# Reworking an Antibody Interface on a Bacterial UPF0102 Protein

The target was E3J79_02255, a bacterial protein of the uncharacterized UPF0102 family. The binder was an antibody Fv, made of a heavy chain (H:) and a light chain (L:). Both the structures and the outcomes below were computed, not measured: each verdict on binding rests on scoring the interface in a predicted structure.

Target sequence: MITKQKALGNRGEKLVADKLEKQGFTILARNYRKQFGEIDLIASNKDLLIFVEVKLRSSNNIDLAELIVPVKQRRISAAAKAYIAEKNYTNKFCRFDVALIYTAADTPCITYIANAFYVCD

Starting design: VH: QVQLQQPGTELVKPGASVKLSCKASGYTSTSSLMHWVKQRPGQGLEWIGHINTSNGRTNYNEKFKRMATLTVDKSSSTAYMQLSSLTSEDSAVYYCAREDRPKGQTQMYWGQGTSVTVSS VL: EIQMTQTTSSLSASLGDRVTISCRASQDTFNNLNWYQQKPDGTVKLLIYYAQILHSGVPSRFSGSGSGTDYSLTISNLEQEDIATYFCQQFLDLRPTFGGGTKLEIK

Backbone model:
């Protein structure tokens, strides 16, 4: 059964994907999952491969200290390494981004944080 | 405190190459970006590129791809930018800037810049 | 690529003034925008990141605001040490770009 929160999250991920496409990215994967980690969106353009975490927020304020905790960063990084190896993308620059979705208004607001964290080894 | 040491000046002849250094000291995270920025006299700032200091992956401004090469030496905590086939238009101050994201917060520090003069 | 415009290249103000420096992007940067201070001796420091967050050690008289394509840096209670050139920079896309700079002088 789909809850209101899950339905809003699915809409938020689609809106982020649509914005990325308008920015010239091709969406390569959605909800890429491994036992050791997962990534909400994977996209690329000519030179860049990005891994995007989409977070639903109840406030439009940014709290960078709580954006992505170290455990989550390691899980996303591990899944990204698996994806790169699986698809042989070893020559692209990789970037880890966060999209924050604020849904209190009639139209969801997206705050996009490029380079939210870097690969830890 | 993170500090970035750059040589103050370099005098180079047209057509030659130069290798600029940027030595980091102080606490350094396992992963960071080292940026390089050009500023011609009396003009604004131009981003040249960056390098991930942990894995050596680079990203270049297309304008500089043919002349700039970024590398890192992790054992000496030194980043390098080699500029090749220099002309008088390459006379500028070249900055390095290190960007870290501890606890998701941006920490960024700039070197003092290297003044490169290309003279005939 | 995203172009950044600072239409005011030079600005004069008095000590204690409130000064606002503007920056316009050619497209929405989603607040992926930094402000830098370059002192006359060439020293560069990050002041503001993500359009509104103060970098560590930056005095609270500096603040950033704006969204979409229009951003501002405000300096309240201007001090002598604030003589500098101020640059905005977007970092949303692959190639970060800078505004042309606004030189601030004190009368």
């Amino acid at each position: 059964m789909i809850t209101k929160q899950k339905a809003l999250g699915n809409r938020g991920e689609k809106l982020v994907a649509d914005k990325l496409e308008k920015q010239g990215f091709t969406i390569l994967a959605r909800n890429y999952r491994k036992q050791f980690g997962e990534i909400d969106l994977i996209a690329s353009n000519k030179d860049l491969l990005i891994f995007v975490e989409v977070k639903l927020r109840s406030s439009n304020n940014i709290d960078l200290a709580e954006l992505i905790v170290p455990v989550k960063q390691r899980r996303i990084s591990a899944a990204a390494k698996a994806y790169i190896a699986e698809k042989n993308y070893t020559n692209k620059f990789c970037r880890f981004d966060v999209a924050l979705i604020y849904t209190a208004a009639d139209t969801p607001c997206i705050t996009y944080i490029a380079n939210a964290f870097y690969v830890c080894d | 405190q993170v500090q970035l040491q750059q040589p103050g000046t370099e005098l180079v002849k047209p057509g030659a190459s130069v290798k600029l250094s940027c030595k980091a000291s102080g606490y350094t995270s396992t992963s960071s970006l080292m940026h390089w920025v050009k500023q011609r006299p009396g003009q604004g700032l131009e981003w040249i590129g960056h390098i991930n200091t942990s894995n050596g992956r680079t990203n270049y401004n297309e304008k500089f791809k043919r002349m700039a090469t970024l590398t890192v030496d992790k054992s000496s905590s030194t980043a390098y930018m080699q500029l090749s086939s220099l002309t008088s238009e390459d006379s500028a101050v070249y900055y390095c800037a290190r960007e870290d994201r501890p606890k998701g917060q941006t920490q960024m520090y700039w070197g003092q810049g290297t003044s490169v003069t290309v003279s005939s | 690529e995203i172009q950044m415009t600072q239409t005011t290249s030079s600005l004069s103000a008095s000590l204690g003034d409130r000064v606002t420096i503007s920056c316009r992007a050619s497209q929405d940067t989603f607040n992926n925008l930094n402000w830098y201070q370059q002192k006359p001796d060439g020293t560069v420091k990050l002041l503001i990141y993500y359009a509104q967050i103060l970098h560590s050690g930056v005095p609270s008289r500096f603040s950033g605001s704006g969204s979409g394509t229009d951003y501002s840096l405000t300096i309240s209670n201007l001090e002598q040490e604030d003589i500098a050139t101020y640059f905005c920079q977007q970092f949303l896309d692959l190639r970060p770009t800078f505004g042309g700079g606004t030189k601030l002088e004190i009368k």

Residues are numbered sequentially along each chain shown, not by an antibody scheme.

In the starting model, the heavy chain covered the target's final loop and part of a neighboring strand. H:Leu33 in CDR-H1 packed on target Tyr118, while H:His50 and H:Asn59 in CDR-H2 packed on target Phe93. In CDR-H3, H:Glu99 hydrogen-bonded to target Tyr118, and H:Arg101 reached both that tyrosine and the backbone of target Asn115.

The light chain sat beside it. L:Asn32 in CDR-L1 used its side chain to hydrogen-bond to the backbone of target Tyr112 and Ala114. L:Tyr50 and L:Ile53 in CDR-L2 lay against target Leu64, and CDR-L3 met target Arg95, Tyr112, Asp47 and Leu48. This design was the first reference.

## Round 1: H:arginine 57 to serine

The mutation fell in CDR-H2, where the side chain of H:Arg57 hydrogen-bonded to the backbone of target Lys92. Serine is much shorter and carries no charge.

By the score, the variant was level with the reference, which stayed in place. H:Ser57 lost the hydrogen bond and only grazed target Phe93. The arginine's bond probably contributed little to the predicted binding.

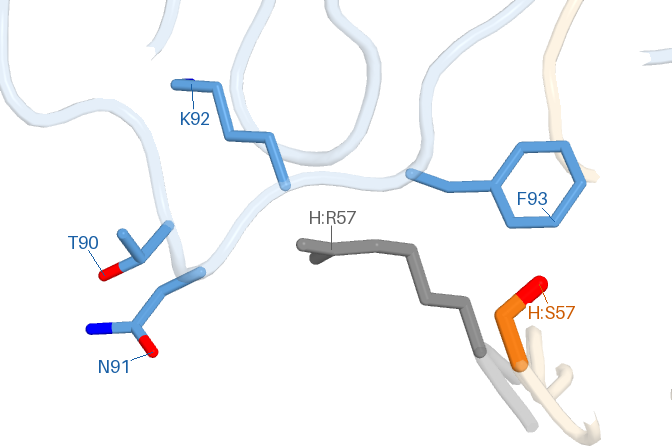
Close-up of H:arginine 57 to serine near target Thr90, Asn91, Lys92 and Phe93, with the old side chain gray, the new one orange and the target's residues blue. These views use one predicted model apiece and draw its polar contacts as dashes; only those that persist from model to model count as bonds in the text.

## Round 2: H:arginine 101 to lysine, with L:phenylalanine 30 to methionine

Two mutations came together. H:Arg101, in CDR-H3, hydrogen-bonded to target Tyr118 and to the backbone of target Asn115, and packed on both residues. L:Phe30, in CDR-L1, packed on target Lys19 and Tyr112.

The pair outperformed the reference in silico by a large margin and became the new reference. H:Lys101 kept the bond to the Asn115 backbone and the packing on Tyr118, but lost the hydrogen bond to Tyr118. L:Met30 held the same two neighbors as the phenylalanine. Elsewhere, H:Lys103 now paired backbone to backbone with target Ala65 and packed on it, and L:Asp28 formed a salt bridge with target Lys19. These new contacts may have helped, but the gain cannot be divided between the two mutations.

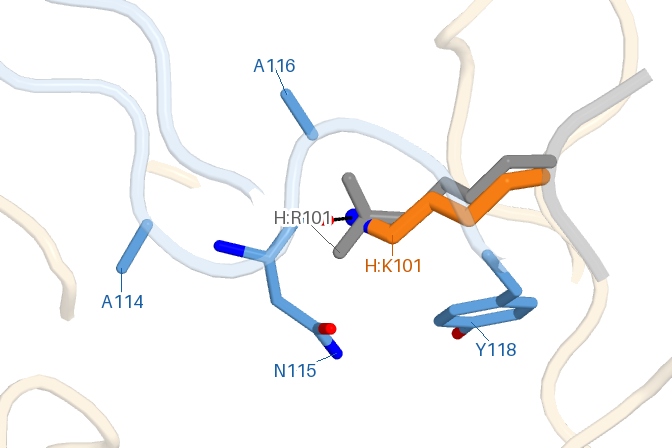
Close-up of H:arginine 101 to lysine near target Ala114, Asn115, Ala116 and Tyr118.

## Round 3: H:lysine 103 to arginine, with L:glutamine 52 to serine

H:Lys103, in CDR-H3, held target Ala65 through a backbone pairing and side-chain packing. L:Gln52, in CDR-L2, made only slight contact with target Ile62.

The modelled interaction was neither stronger nor weaker, so the reference was kept. H:Arg103 preserved both contacts with Ala65, while L:Ser52 no longer reached the target reliably. Arginine and lysine are both long and positively charged, which may be why the exchange mattered so little.

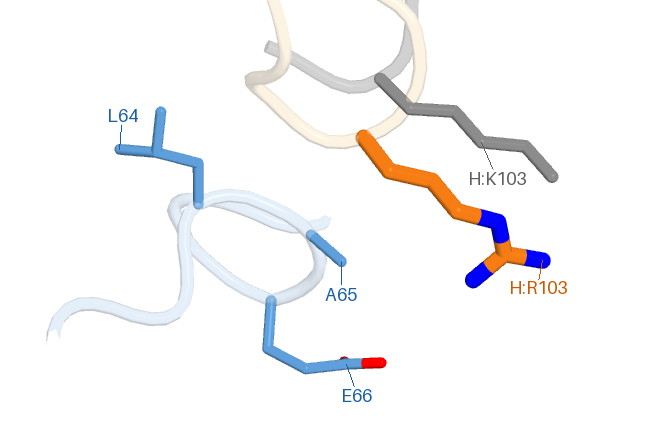
Close-up of H:lysine 103 to arginine near target Leu64, Ala65 and Glu66.

## Round 4: H:lysine 103 to glycine

The same position was changed again, this time alone. Glycine removed the whole side chain that had packed on target Ala65.

Predicted binding was essentially unchanged, and the reference stood. The backbone pairing with Ala65 disappeared, leaving H:Gly103 in light contact with target Leu64 and Ala65. Since neither arginine nor glycine shifted the result, the side chain here was probably not a main source of predicted affinity.

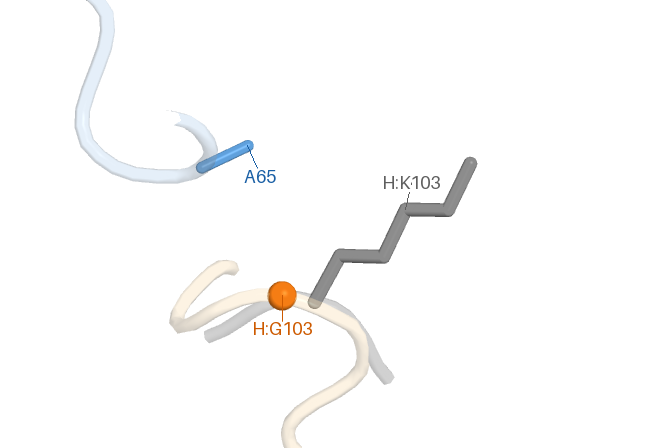
Close-up of H:lysine 103 to glycine near target Ala65.

## Round 5: H:serine 31 to valine

H:Ser31, in CDR-H1, lay at the edge of the target's final loop, making weak contact with Tyr118 and Val119. Valine exchanged its small polar side chain for a hydrophobic one.

The variant was about as likely to bind as the reference, by the model, and was not carried forward. H:Val31 packed on target Tyr118 and Cys120. That added hydrophobic contact seems to have been worth little at this edge.

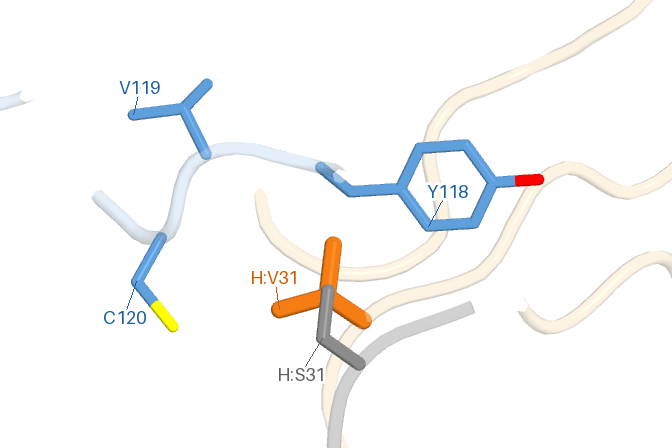
Close-up of H:serine 31 to valine near target Tyr118, Val119 and Cys120.

## Round 6: L:methionine 30 to tyrosine, with L:isoleucine 53 to lysine

L:Met30 packed on target Lys19 and Tyr112. L:Ile53, in CDR-L2, packed on target Leu64. The pair put a larger aromatic side chain at the first position and a charged one at the second.

Predicted binding was weaker, and the reference remained. L:Tyr30 touched target Lys19, Gln23 and Tyr112, but L:Lys53 lost its hold on the target. L:Tyr49 also came away from Leu64, and the salt bridge between L:Asp28 and target Lys19 was gone. Charged lysine is a poor substitute for isoleucine beside a leucine, which may explain part of the loss, though the two mutations were not tested apart.

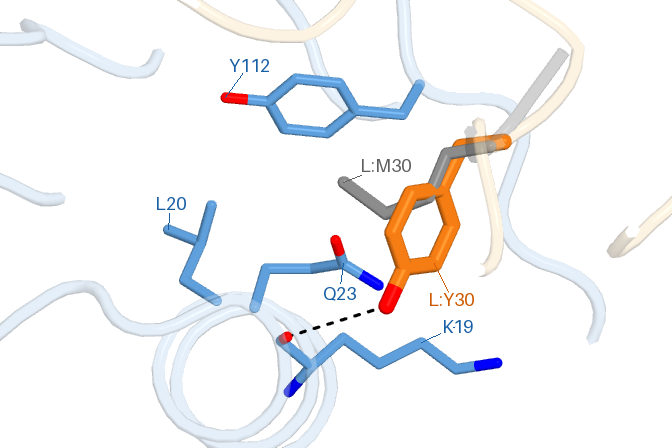
Close-up of L:methionine 30 to tyrosine near target Lys19, Leu20, Gln23 and Tyr112.

## Round 7: H:serine 54 to asparagine

H:Ser54, in CDR-H2, lightly touched target Cys120. Asparagine is also polar, but longer.

The score separated the two designs by nothing meaningful, and the reference was retained. The side chain of H:Asn54 hydrogen-bonded to the backbone of Cys120. One more polar contact near the end of the target chain apparently added little.

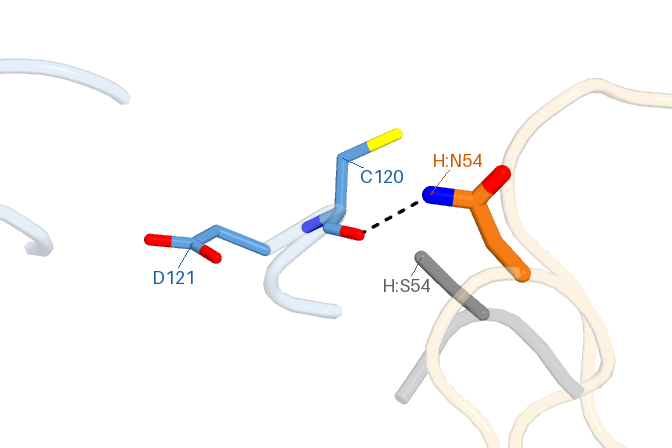
Close-up of H:serine 54 to asparagine near target Cys120 and Asp121.

## Round 8: H:arginine 57 to histidine, with L:methionine 30 to isoleucine

In this reference model, H:Arg57 had no lasting contact with the target. L:Met30 still packed on target Lys19 and Tyr112.

The double mutant was inferior by the score and was set aside. H:His57 also found no dependable partner, while L:Ile30 packed on Lys19, Gln23 and Tyr112. The contacts listed do not explain the decline, and it cannot be assigned to either mutation.

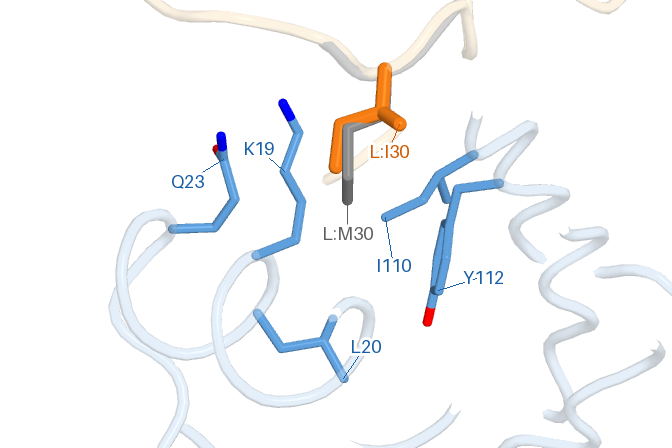
Close-up of L:methionine 30 to isoleucine near target Lys19, Leu20, Gln23, Ile110 and Tyr112.

## Round 9: L:leucine 94 to alanine

L:Leu94, in CDR-L3, packed on target Asp47, Leu48 and Phe93. Alanine kept a hydrophobic character but gave up most of the side chain.

The modelled interaction got stronger, and this variant became the new reference. L:Ala94 still packed on Asp47 and Leu48, but not on Phe93. L:Tyr50 also lost its packing on Leu64, and L:Asp28 lost a backbone hydrogen bond to target Gln23. With fewer contacts overall, the contact picture does not account for the improvement.

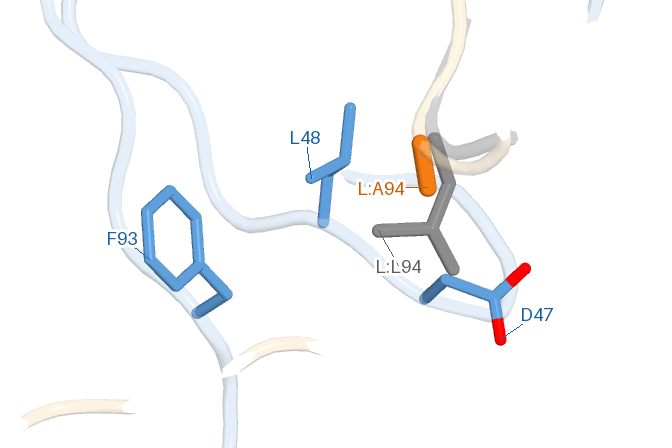
Close-up of L:leucine 94 to alanine near target Asp47, Leu48 and Phe93.

## Round 10: H:leucine 33 to valine, with H:arginine 57 to phenylalanine

H:Leu33 packed on target Tyr118. In the new reference, H:Arg57 again hydrogen-bonded to the backbone of target Lys92.

The pair matched the reference in silico without surpassing it, so neither mutation was kept. H:Val33 still packed on Tyr118, whereas H:Phe57 made no lasting contact. L:Tyr50 gained packing on Leu64 and a side-chain hydrogen bond to the backbone of target Asn115. Valine, slightly smaller but still hydrophobic, probably served much as leucine had.

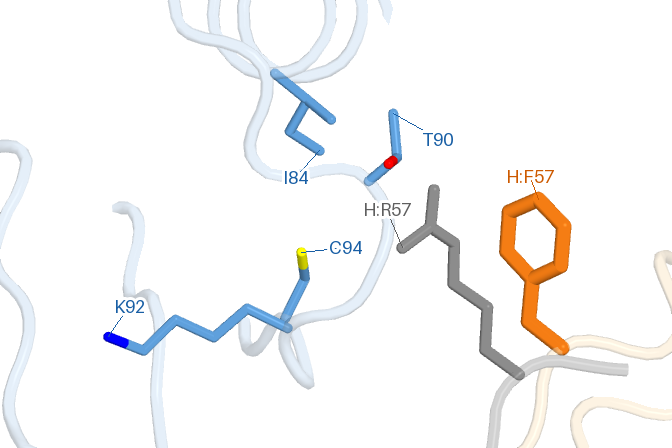
Close-up of H:arginine 57 to phenylalanine near target Ile84, Thr90, Lys92 and Cys94.

## Round 11: L:aspartate 28 to methionine

L:Asp28, in CDR-L1, formed a salt bridge with target Lys19. Methionine has no charge.

The variant was less likely to bind, by the model, and the reference stayed. L:Met28 made only faint contact with target Gln23. Losing the negative charge opposite a lysine is the likeliest reason.

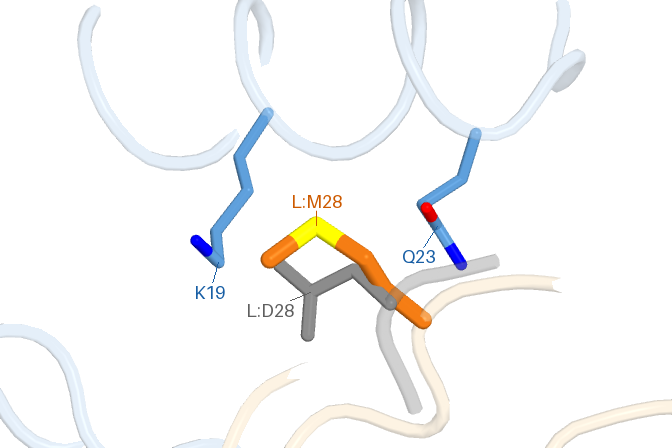
Close-up of L:aspartate 28 to methionine near target Lys19 and Gln23.

## Round 12: H:glycine 104 to valine

H:Gly104, in CDR-H3, made slight contact with target Leu64 and Ala116. Valine added a branched hydrophobic side chain.

The result was a tie by the score, and glycine was kept. H:Val104 packed on Leu64, Leu67 and Ala116, and L:Asp28 regained its backbone hydrogen bond to Gln23. Additional hydrophobic contact at this spot does not appear to have been what the design lacked.

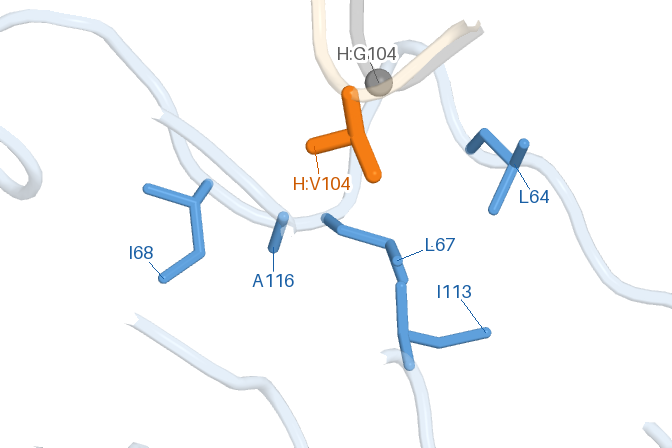
Close-up of H:glycine 104 to valine near target Leu64, Leu67, Ile68, Ile113 and Ala116.

## Round 13: L:phenylalanine 91 to tyrosine

L:Phe91, in CDR-L3, packed on target Ala114. Tyrosine kept the aromatic ring and added a hydroxyl group.

The mutant was superior by the score and became the reference. L:Tyr91 itself touched Ala114 and Arg95 only lightly. Nearby, L:Tyr50 packed on target Thr111 and moved its side-chain hydrogen bond from the backbone of Ala114 to that of Tyr112, while H:Gln105 lost its packing on Leu64. These mixed changes give no clear reason for the gain.

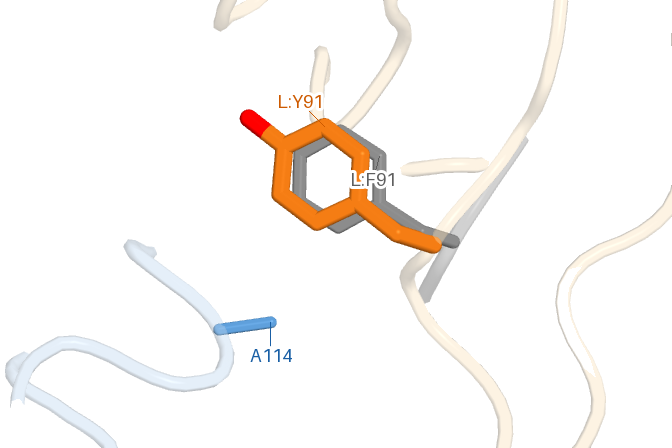
Close-up of L:phenylalanine 91 to tyrosine near target Ala114.

## Round 14: H:lysine 103 to glycine

This mutation returned against the newer reference, in which H:Lys103 made only slight contact with target Leu64 and Ala65.

Predicted binding held steady, and lysine was retained. H:Gly103 brushed Leu64, Ala65 and Leu67. With so little contact to lose, a neutral result was unsurprising.

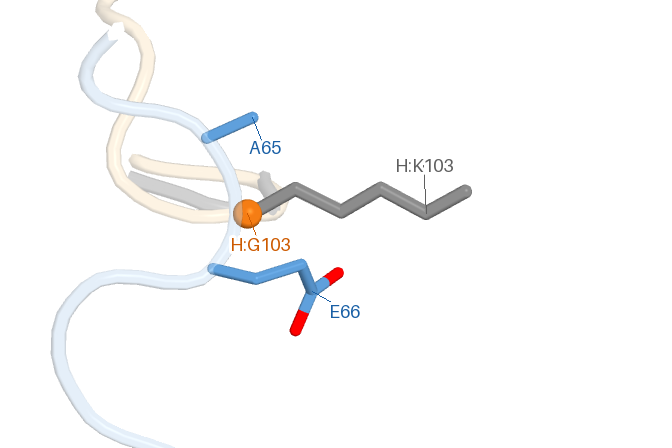
Close-up of H:lysine 103 to glycine near target Ala65 and Glu66.

## Round 15: H:serine 31 to aspartate

H:Ser31 now packed on target Tyr118. Aspartate introduced a negative charge.

The variant performed on a par with the reference in silico and did not replace it. H:Asp31 made light contact with Tyr118, Val119 and Cys120. Like valine before it, aspartate left the prediction unmoved, which suggests a tolerant position.

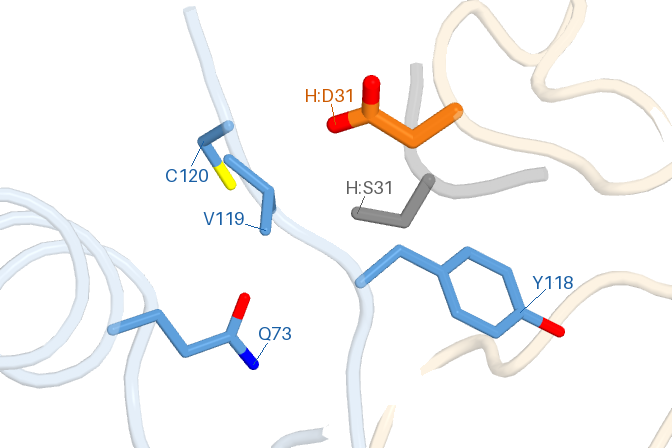
Close-up of H:serine 31 to aspartate near target Gln73, Tyr118, Val119 and Cys120.

## The final design

The best design was therefore the reference set in Round 13. It carried H:Lys101, L:Met30, L:Ala94 and L:Tyr91, and its predicted binding was far stronger than that of the starting design.

Final design: VH: QVQLQQPGTELVKPGASVKLSCKASGYTSTSSLMHWVKQRPGQGLEWIGHINTSNGRTNYNEKFKRMATLTVDKSSSTAYMQLSSLTSEDSAVYYCAREDKPKGQTQMYWGQGTSVTVSS VL: EIQMTQTTSSLSASLGDRVTISCRASQDTMNNLNWYQQKPDGTVKLLIYYAQILHSGVPSRFSGSGSGTDYSLTISNLEQEDIATYFCQQYLDARPTFGGGTKLEIK

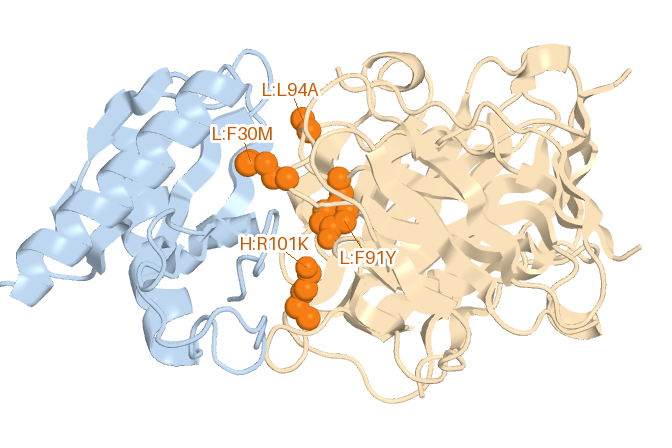
The whole final complex, with the target pale blue, the binder pale orange, and the side chains that differ from the start shown as orange spheres.

## What this target wants from a binder

The predictions favored a light chain fitted closely to the target's Lys19, Tyr112 and Asp47–Leu48 regions. At L:28, a negative charge facing Lys19 was the clearest requirement, since its removal alone weakened the prediction. At L:94, small alanine was preferred to leucine, and at L:91, tyrosine to phenylalanine, although the contacts explained neither preference.

Methionine was the best-supported choice at L:30. Tyrosine and isoleucine both appeared in weaker variants, but each came with a second mutation. A hydrophobic residue at L:53 suited Leu64, and lysine there is best avoided, with the same caution.

On the heavy chain, H:Lys101 joined the backbone of Asn115 to the ring of Tyr118, though its gain was shared with L:Met30. A hydrophobic side chain at H:33 suited Tyr118, with leucine and valine seeming interchangeable. H:31, H:54, H:103 and H:104 tolerated the changes tried. H:57 accepted serine, and its arginine did not seem essential.

The broader lesson is that more contact did not reliably mean stronger predicted binding. The predictions favored keeping the charge at L:28 and a modest side chain at L:94 over filling the edges of the interface.